# Fitting a minibinder to an anti-sigma factor

The binder covers a largely helical surface of an anti-sigma factor, where nonpolar side chains lie among lysines and arginines, with loops alongside. All structures and binding effects described here are computed, not measured.

Target sequence: MAVKKRPFNMSETEFDLYAAKHLVWKAENAKKRGIEFSLTHTGMKNLLGAKRCYYTGIPLTKSTGKEAELQLSDFTIDRIDGSKGYVKGNVVACCHAANQMKGQLESLGVVGLKAGRAIFDKAIKRIEGNK

Starting binder, 66 residues: MSNNEELEYLLIAVEAVVAVFKYAKKKGKPITEEILDKILELTFERLGKSKEEIVEEVAEELKEIL

In silico complex, binder last:
Amino acid sequence: MAVKKRPFNMSETEFDLYAAKHLVWKAENAKKRGIEFSLTHTGMKNLLGAKRCYYTGIPLTKSTGKEAELQLSDFTIDRIDGSKGYVKGNVVACCHAANQMKGQLESLGVVGLKAGRAIFDKAIKRIEGNK
Amino acid sequence: MSNNEELEYLLIAVEAVVAVFKYAKKKGKPITEEILDKILELTFERLGKSKEEIVEEVAEELKEIL
Repeated sequence: MAVKKRPFNMSETEFDLYAAKHLVWKAENAKKRGIEFSLTHTGMKNLLGAKRCYYTGIPLTKSTGKEAELQLSDFTIDRIDGSKGYVKGNVVACCHAANQMKGQLESLGVVGLKAGRAIFDKAIKRIEGNK
Repeated sequence: MSNNEELEYLLIAVEAVVAVFKYAKKKGKPITEEILDKILELTFERLGKSKEEIVEEVAEELKEIL
């Protein structure tokens, strides 16, 4: 069992409530969309405690405030396989940009995912070379 | 380049790839590794323009070789 990590400057009780609120909201959204949902409170806390995007490795941020602009690095919850629900083994924390990129590439099928892998590899080389 | 700039670069490149892929599929042409590399090059050269402008310009440039 991994040690639980609290994002942001929250007490343990505040984080538990925050995670519970987020869990309910996500479950209600999933029900509205007809998506299977079986995430637990512990599962949600683990996702919210993630420090980096599952796909890109970039540090995750959290926008605050109502109607705050969504940053590309902001935390989101992604379904690895979009044809499955929010179920164990299919849910990761990722950045907003990766979530969008994955969705667009997946719309092209497996070939789109292969193209995405190649473009990320090349992009990493260019970015690291610029630094 | 900041993390947000790197992410925006990647997102724009992905959108350009998607646009070119849809065009190439209509013409029955494959997207090669060279095309993907060119998409990144063209996108990177145009950072500073709007996302929409970059995607349109990159896709248009690549239509000539597809």

Each trial mutates the best design so far. Residues are the binder's unless marked as the target's.

## Valine 17 to alanine, leucine 40 to glutamine

Do these mutations leave the target bound more firmly? No, less firmly, by prediction.

Val17 in helix 1 and Leu40 in helix 2 both rest against target Ile119. Shrinking one and making the other polar plausibly uncovers it, though the variant cannot be placed reliably.

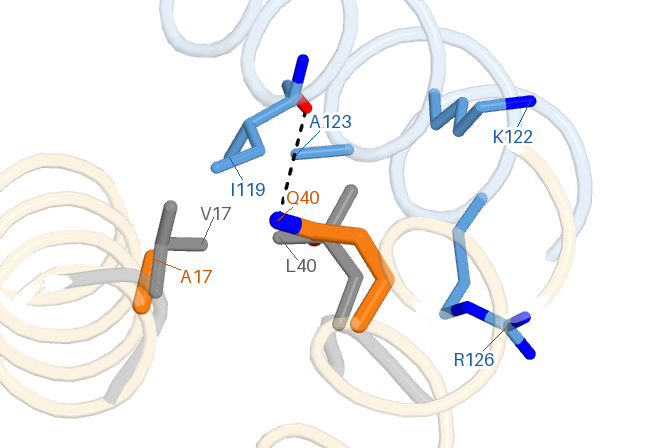
Leucine 40 to glutamine and valine 17 to alanine near target Ile119 and Lys122, with old side chains gray, new ones orange and target residues blue. Dashes in these pictures mark polar contacts in a single prediction; the text follows the consensus of the predictions, so the two can differ.

## Leucine 7 to tryptophan, glutamate 41 to tyrosine

Is predicted binding better, worse or the same? Worse.

Leu7 in helix 1 nestles among target Ile58, Leu72 and Ala97, whereas Glu41 only grazes target Arg126. No dependable complex emerges; tryptophan may be too bulky there.

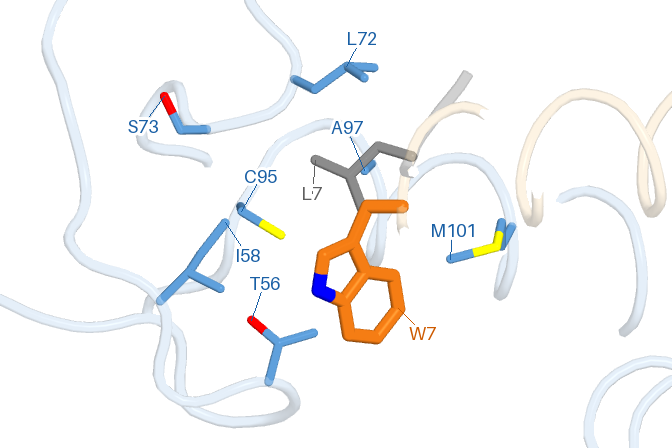
Leucine 7 to tryptophan, near target Ile58, Leu72 and Ala97.

## Asparagine 4 to glutamine, glutamate 6 to glutamine

Does this pair strengthen, weaken or preserve binding? It strengthens it, by this estimate, and both mutations carry forward.

The longer Gln4 settles against target Leu72, which asparagine only brushes. Gln6 keeps its contact with target Ile127 but gives up a salt bridge to target Lys131, so that bridge appears dispensable.

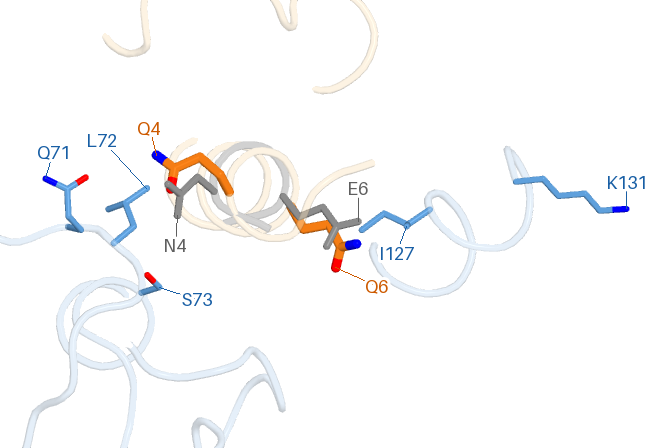
Asparagine 4 and glutamate 6 to glutamine, near target Leu72, Ile127 and Lys131.

## Asparagine 3 to isoleucine, aspartate 37 to tryptophan, glutamate 41 to aspartate

Does this variant hold the target more tightly? Seemingly not; its predicted grip loosens.

Position 3 still meets target Ile58. In helix 2, Trp37 trades a salt bridge with target Lys122 for contact with target Ala118. Asp41 takes over the bridge, perhaps an imperfect replacement, while Val14 loses target Phe120.

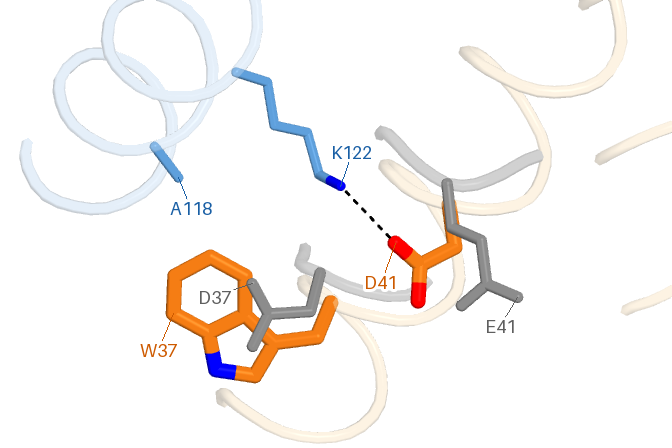
Aspartate 37 to tryptophan and glutamate 41 to aspartate near target Ala118 and Lys122, with the old binder overlaid on the new pose.

## Glutamine 6 to leucine, phenylalanine 21 to histidine

Does the binder gain or lose affinity? It gains predicted affinity, and both mutations stay.

Leu6 offers target Ile127 a nonpolar partner, probably a better match than glutamine. His21 retains target Leu108 but loses target Val111 and Ala115 in this model. Neither mutation can be credited separately.

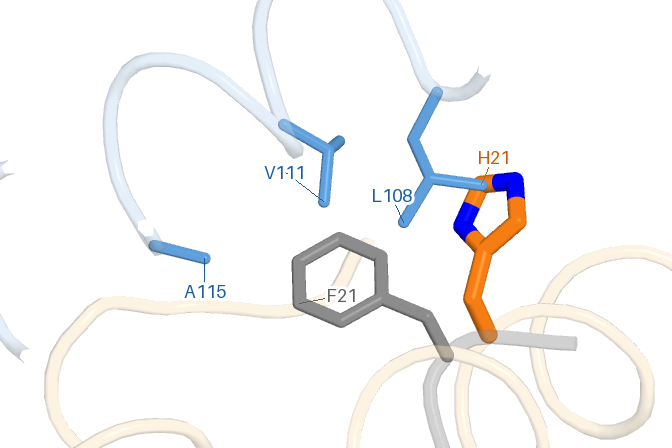
Phenylalanine 21 to histidine, near target Leu108, Val111 and Ala115.

## Valine 14 to tryptophan, leucine 40 to valine

What is the effect on affinity? Computed affinity decreases sharply.

Val14, midway along helix 1, fits against target Met101, Gln104 and Leu105, where tryptophan probably lacks room. Valine may also fall short of target Ile119 and Lys122, which Leu40 reaches. No trustworthy arrangement is available to check either idea.

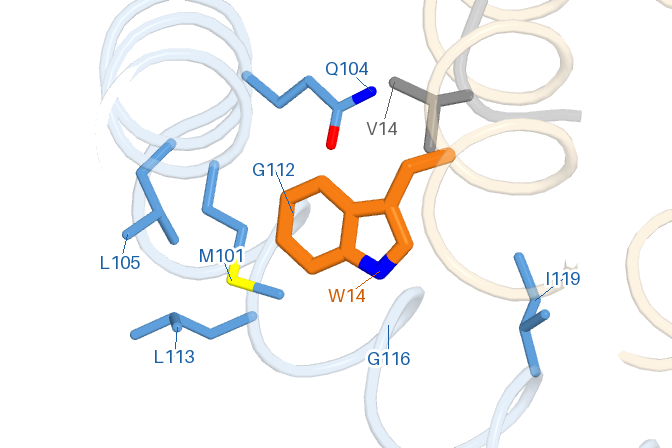
Valine 14 to tryptophan, near target Met101, Gln104 and Leu105.

## Leucine 10 to valine, valine 20 to isoleucine, lysine 49 to proline

Is the target now bound more firmly? No, far less firmly, the prediction says.

Leu10 spans target Met101, Ile119 and Ala123; Val20 and the loop residue Lys49 make no lasting contact. The variant's placement is uncertain, and either shorter reach at position 10 or a disturbed binder fold could contribute.

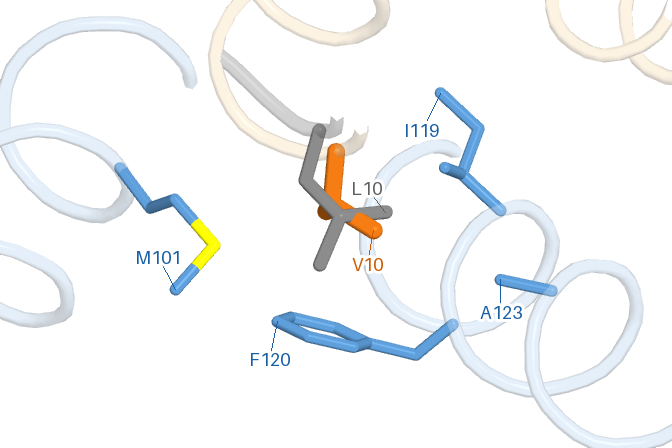
Leucine 10 to valine, near target Met101, Ile119 and Ala123.

## Leucine 7 to phenylalanine, glutamate 15 to leucine, leucine 40 to alanine

Is this better, worse or the same as the best design so far? Far worse in predicted binding.

Glu15 only skims target Gln104, so the two leucines seem likelier causes. A rigid ring may crowd target Leu72 and Ala97, while alanine could leave target Ile119 exposed. No convincing complex results.

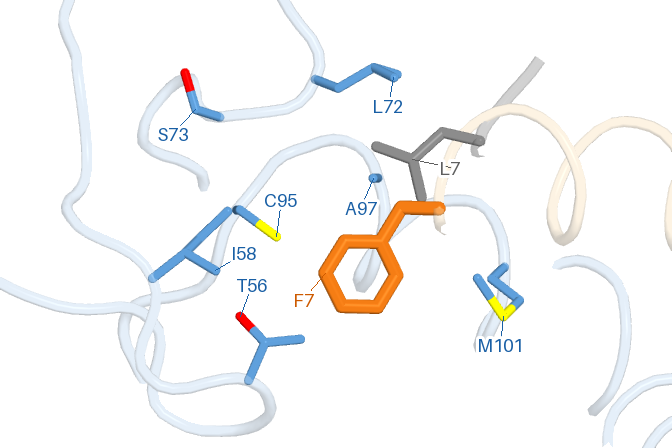
Leucine 7 to phenylalanine, near target Leu72, Cys95 and Ala97.

## Asparagine 3 to glutamate, leucine 7 to aspartate, phenylalanine 44 to isoleucine

Do these mutations strengthen, weaken or preserve binding? They weaken it greatly, by this estimate.

Asn3 meets target Ile58, Phe44 meets target Arg126, and Leu7 lies among target Leu72, Ser73, Cys95 and Ala97. The new contacts are unresolved, but burying aspartate's charge in that mostly nonpolar patch is probably costly.

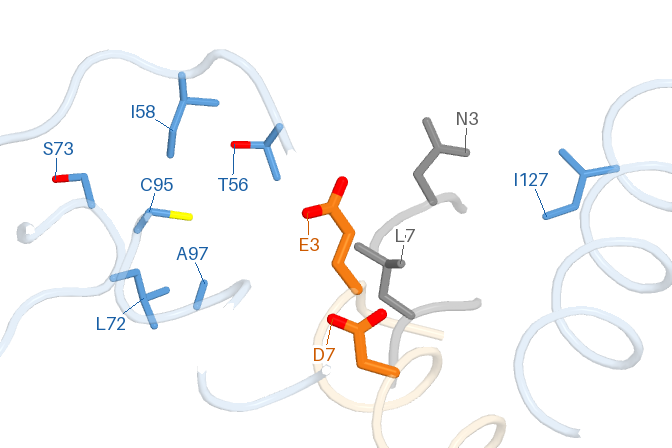
Leucine 7 to aspartate and asparagine 3 to glutamate, near target Ile58 and Leu72.

## Glutamate 8 to glutamine, leucine 11 to proline

Does this variant hold on more tightly? Seemingly not; its modelled grip loosens greatly.

Position 8 has little contact to lose, but Pro11 forfeits leucine's hold on target Leu72, Ala97 and Met101. Proline also lacks a backbone hydrogen-bond donor and may distort helix 1.

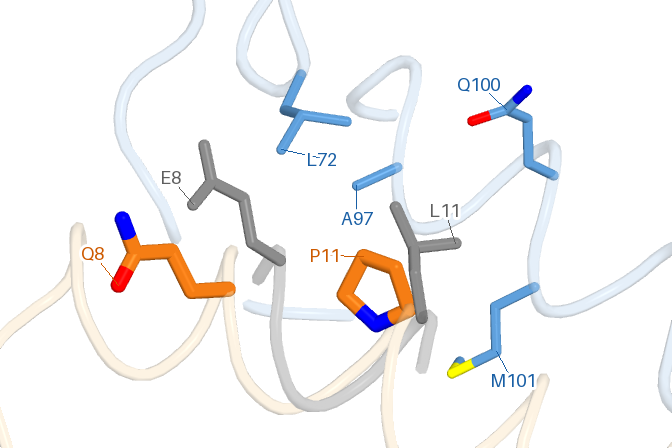
Leucine 11 to proline and glutamate 8 to glutamine, near target Leu72 and Met101.

## Leucine 7 to valine, leucine 11 to glycine

Is affinity gained or lost? Much predicted affinity is lost.

The binder shifts: Val7 meets target Thr56 instead of the patch around target Leu72, and Gly11 scarcely reaches target Met101. The two leucines, one helical turn apart, apparently help seat the helix.

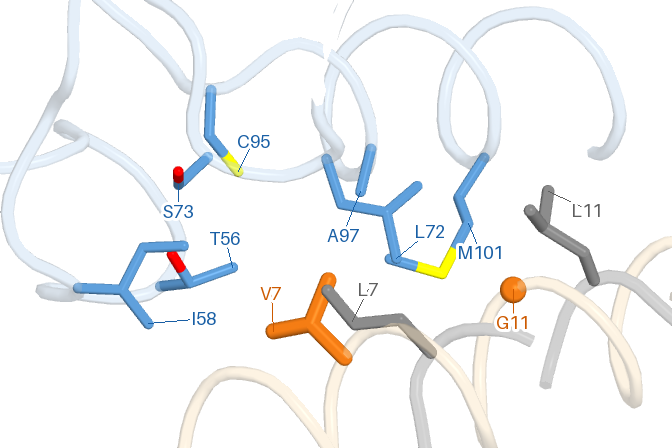
Leucine 7 to valine and leucine 11 to glycine, near target Thr56, Leu72 and Met101.

## Leucine 11 to asparagine, valine 18 to isoleucine, leucine 40 to phenylalanine

How does affinity respond? It is predicted to fall steeply.

Ile18 picks up target Gln104 and Phe40 adds target Ala118, but polar Asn11 abandons target Leu72 and Ala97 and merely grazes target Met101. The lost nonpolar packing plausibly outweighs those additions.

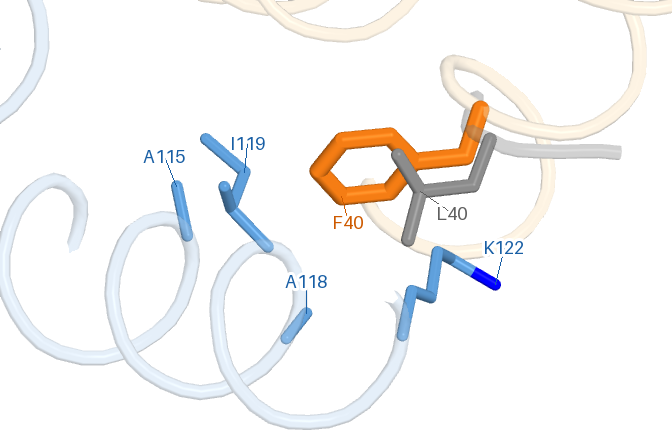
Leucine 40 to phenylalanine, near target Ala118, Ile119 and Lys122.

## Glutamate 8 to valine, tyrosine 9 to leucine, alanine 59 to leucine

Do these mutations leave the target bound more firmly? Yes, far more firmly by prediction, and all three carry forward.

The contacts do not explain this. Val8 brushes target Leu72 as glutamate does, and neither position 9 nor position 59, in helix 3, steadily touches the target. Better packing within the binder is one possibility.

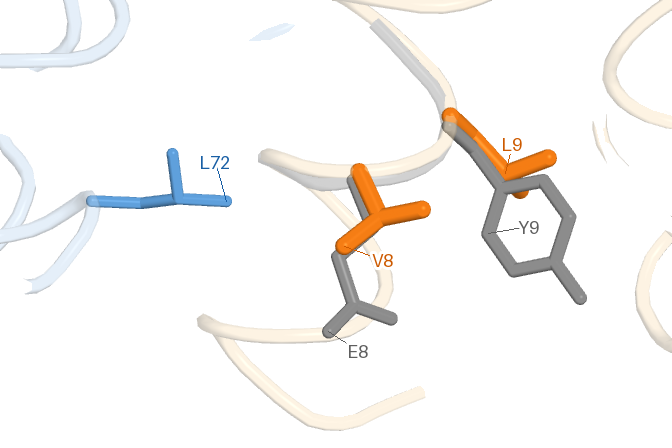
Glutamate 8 to valine and tyrosine 9 to leucine, with target Leu72.

## Leucine 7 to isoleucine, glutamate 33 to aspartate, leucine 40 to lysine

Is binding expected to be better, worse or the same? Far worse.

The variant finds no reliable position. Isoleucine branches nearer the backbone and may fit poorly beside target Leu72. Shortening Glu33 could strain its salt bridge to target Arg117, and Lys40 brings charge toward target Ala118 and Ile119.

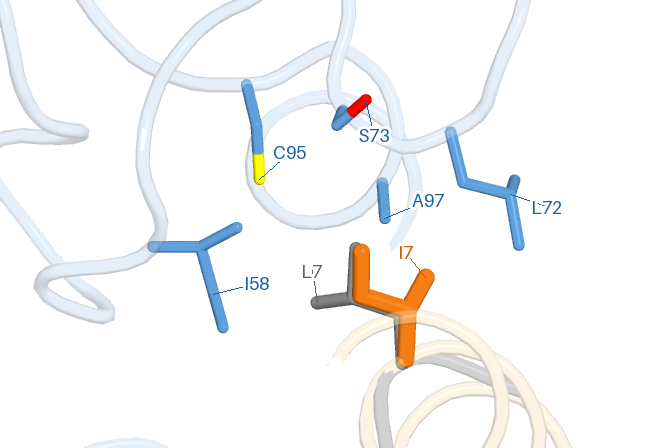
Leucine 7 to isoleucine near target Ile58 and Leu72, with the variant overlaid on the earlier pose.

## Leucine 10 to valine, valine 14 to serine, leucine 40 to lysine

Is binding strengthened, weakened or preserved? Weakened, by this estimate.

Val10 loses target Ala123, and Lys40 exchanges target Ile119 for the like-charged target Lys122. Ser14 gains a hydrogen bond to target Gln104, apparently too little to compensate.

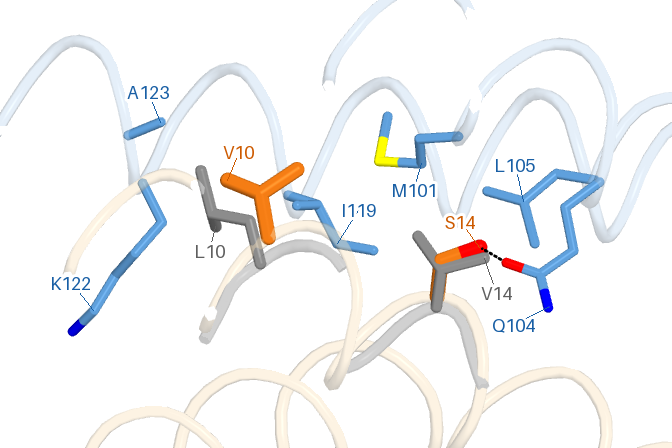
Valine 14 to serine and leucine 10 to valine, near target Met101, Gln104 and Ala123.

## Leucine 6 to isoleucine, leucine 36 to tyrosine

Does this variant hold the target more tightly? Seemingly not; its predicted grip is much looser.

Ile6 keeps target Ile127 but loses target Arg126. In helix 2, Tyr36 leaves target Lys114 for target Ala118 and Lys122. Its bulk may unsettle nearby packing, since Leu10 loses target Ile119 and Ile31 loses target Val111.

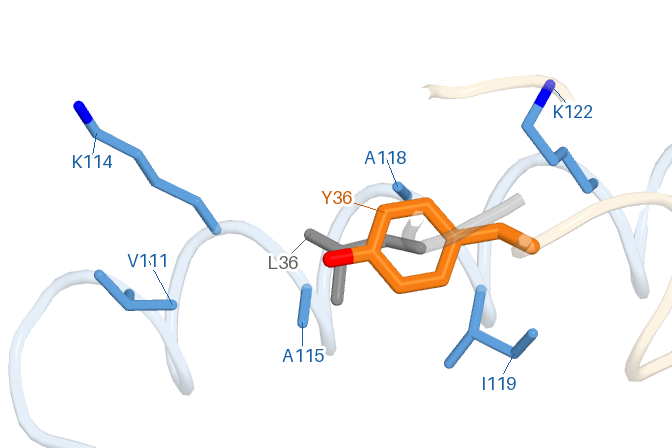
Leucine 36 to tyrosine, near target Lys114, Ala118 and Lys122.

## What this target wants

The best design overall carries Gln4, Leu6, Val8, Leu9, His21 and Leu59, and is predicted to bind far better than the start, with a confidently modelled interface.

Final sequence: MSNQELLVLLLIAVEAVVAVHKYAKKKGKPITEEILDKILELTFERLGKSKEEIVEEVLEELKEIL

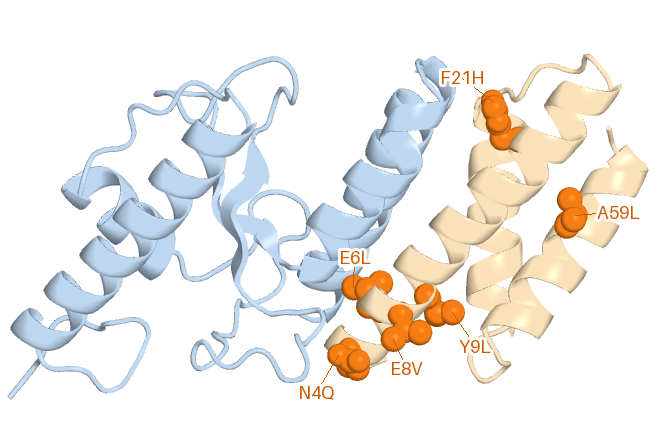
The final complex, with the target pale blue, the binder pale orange and side chains that differ from the start as orange spheres.

The predictions favor a nonpolar stripe along helix 1: Leu6 against target Ile127, Leu7 and Leu11 against target Leu72 and Ala97, and Leu10 and compact Val14 against target Met101. On helix 2, they favor Leu36 beside target Ala115 and Leu40 beside target Ile119, flanked by Glu33 pairing with target Arg117 and Phe44 resting on target Lys122 and Arg126. Aliphatic residues at positions 8, 9 and 59 help as a group despite little target contact.

Because mutations come in combinations, preferences at single positions remain inferences. With that caution, the predictions argue against aromatic, charged or beta-branched residues at position 7; proline, glycine or asparagine at 11; large rings at 14 or 36; and replacing the leucines at 10 and 40.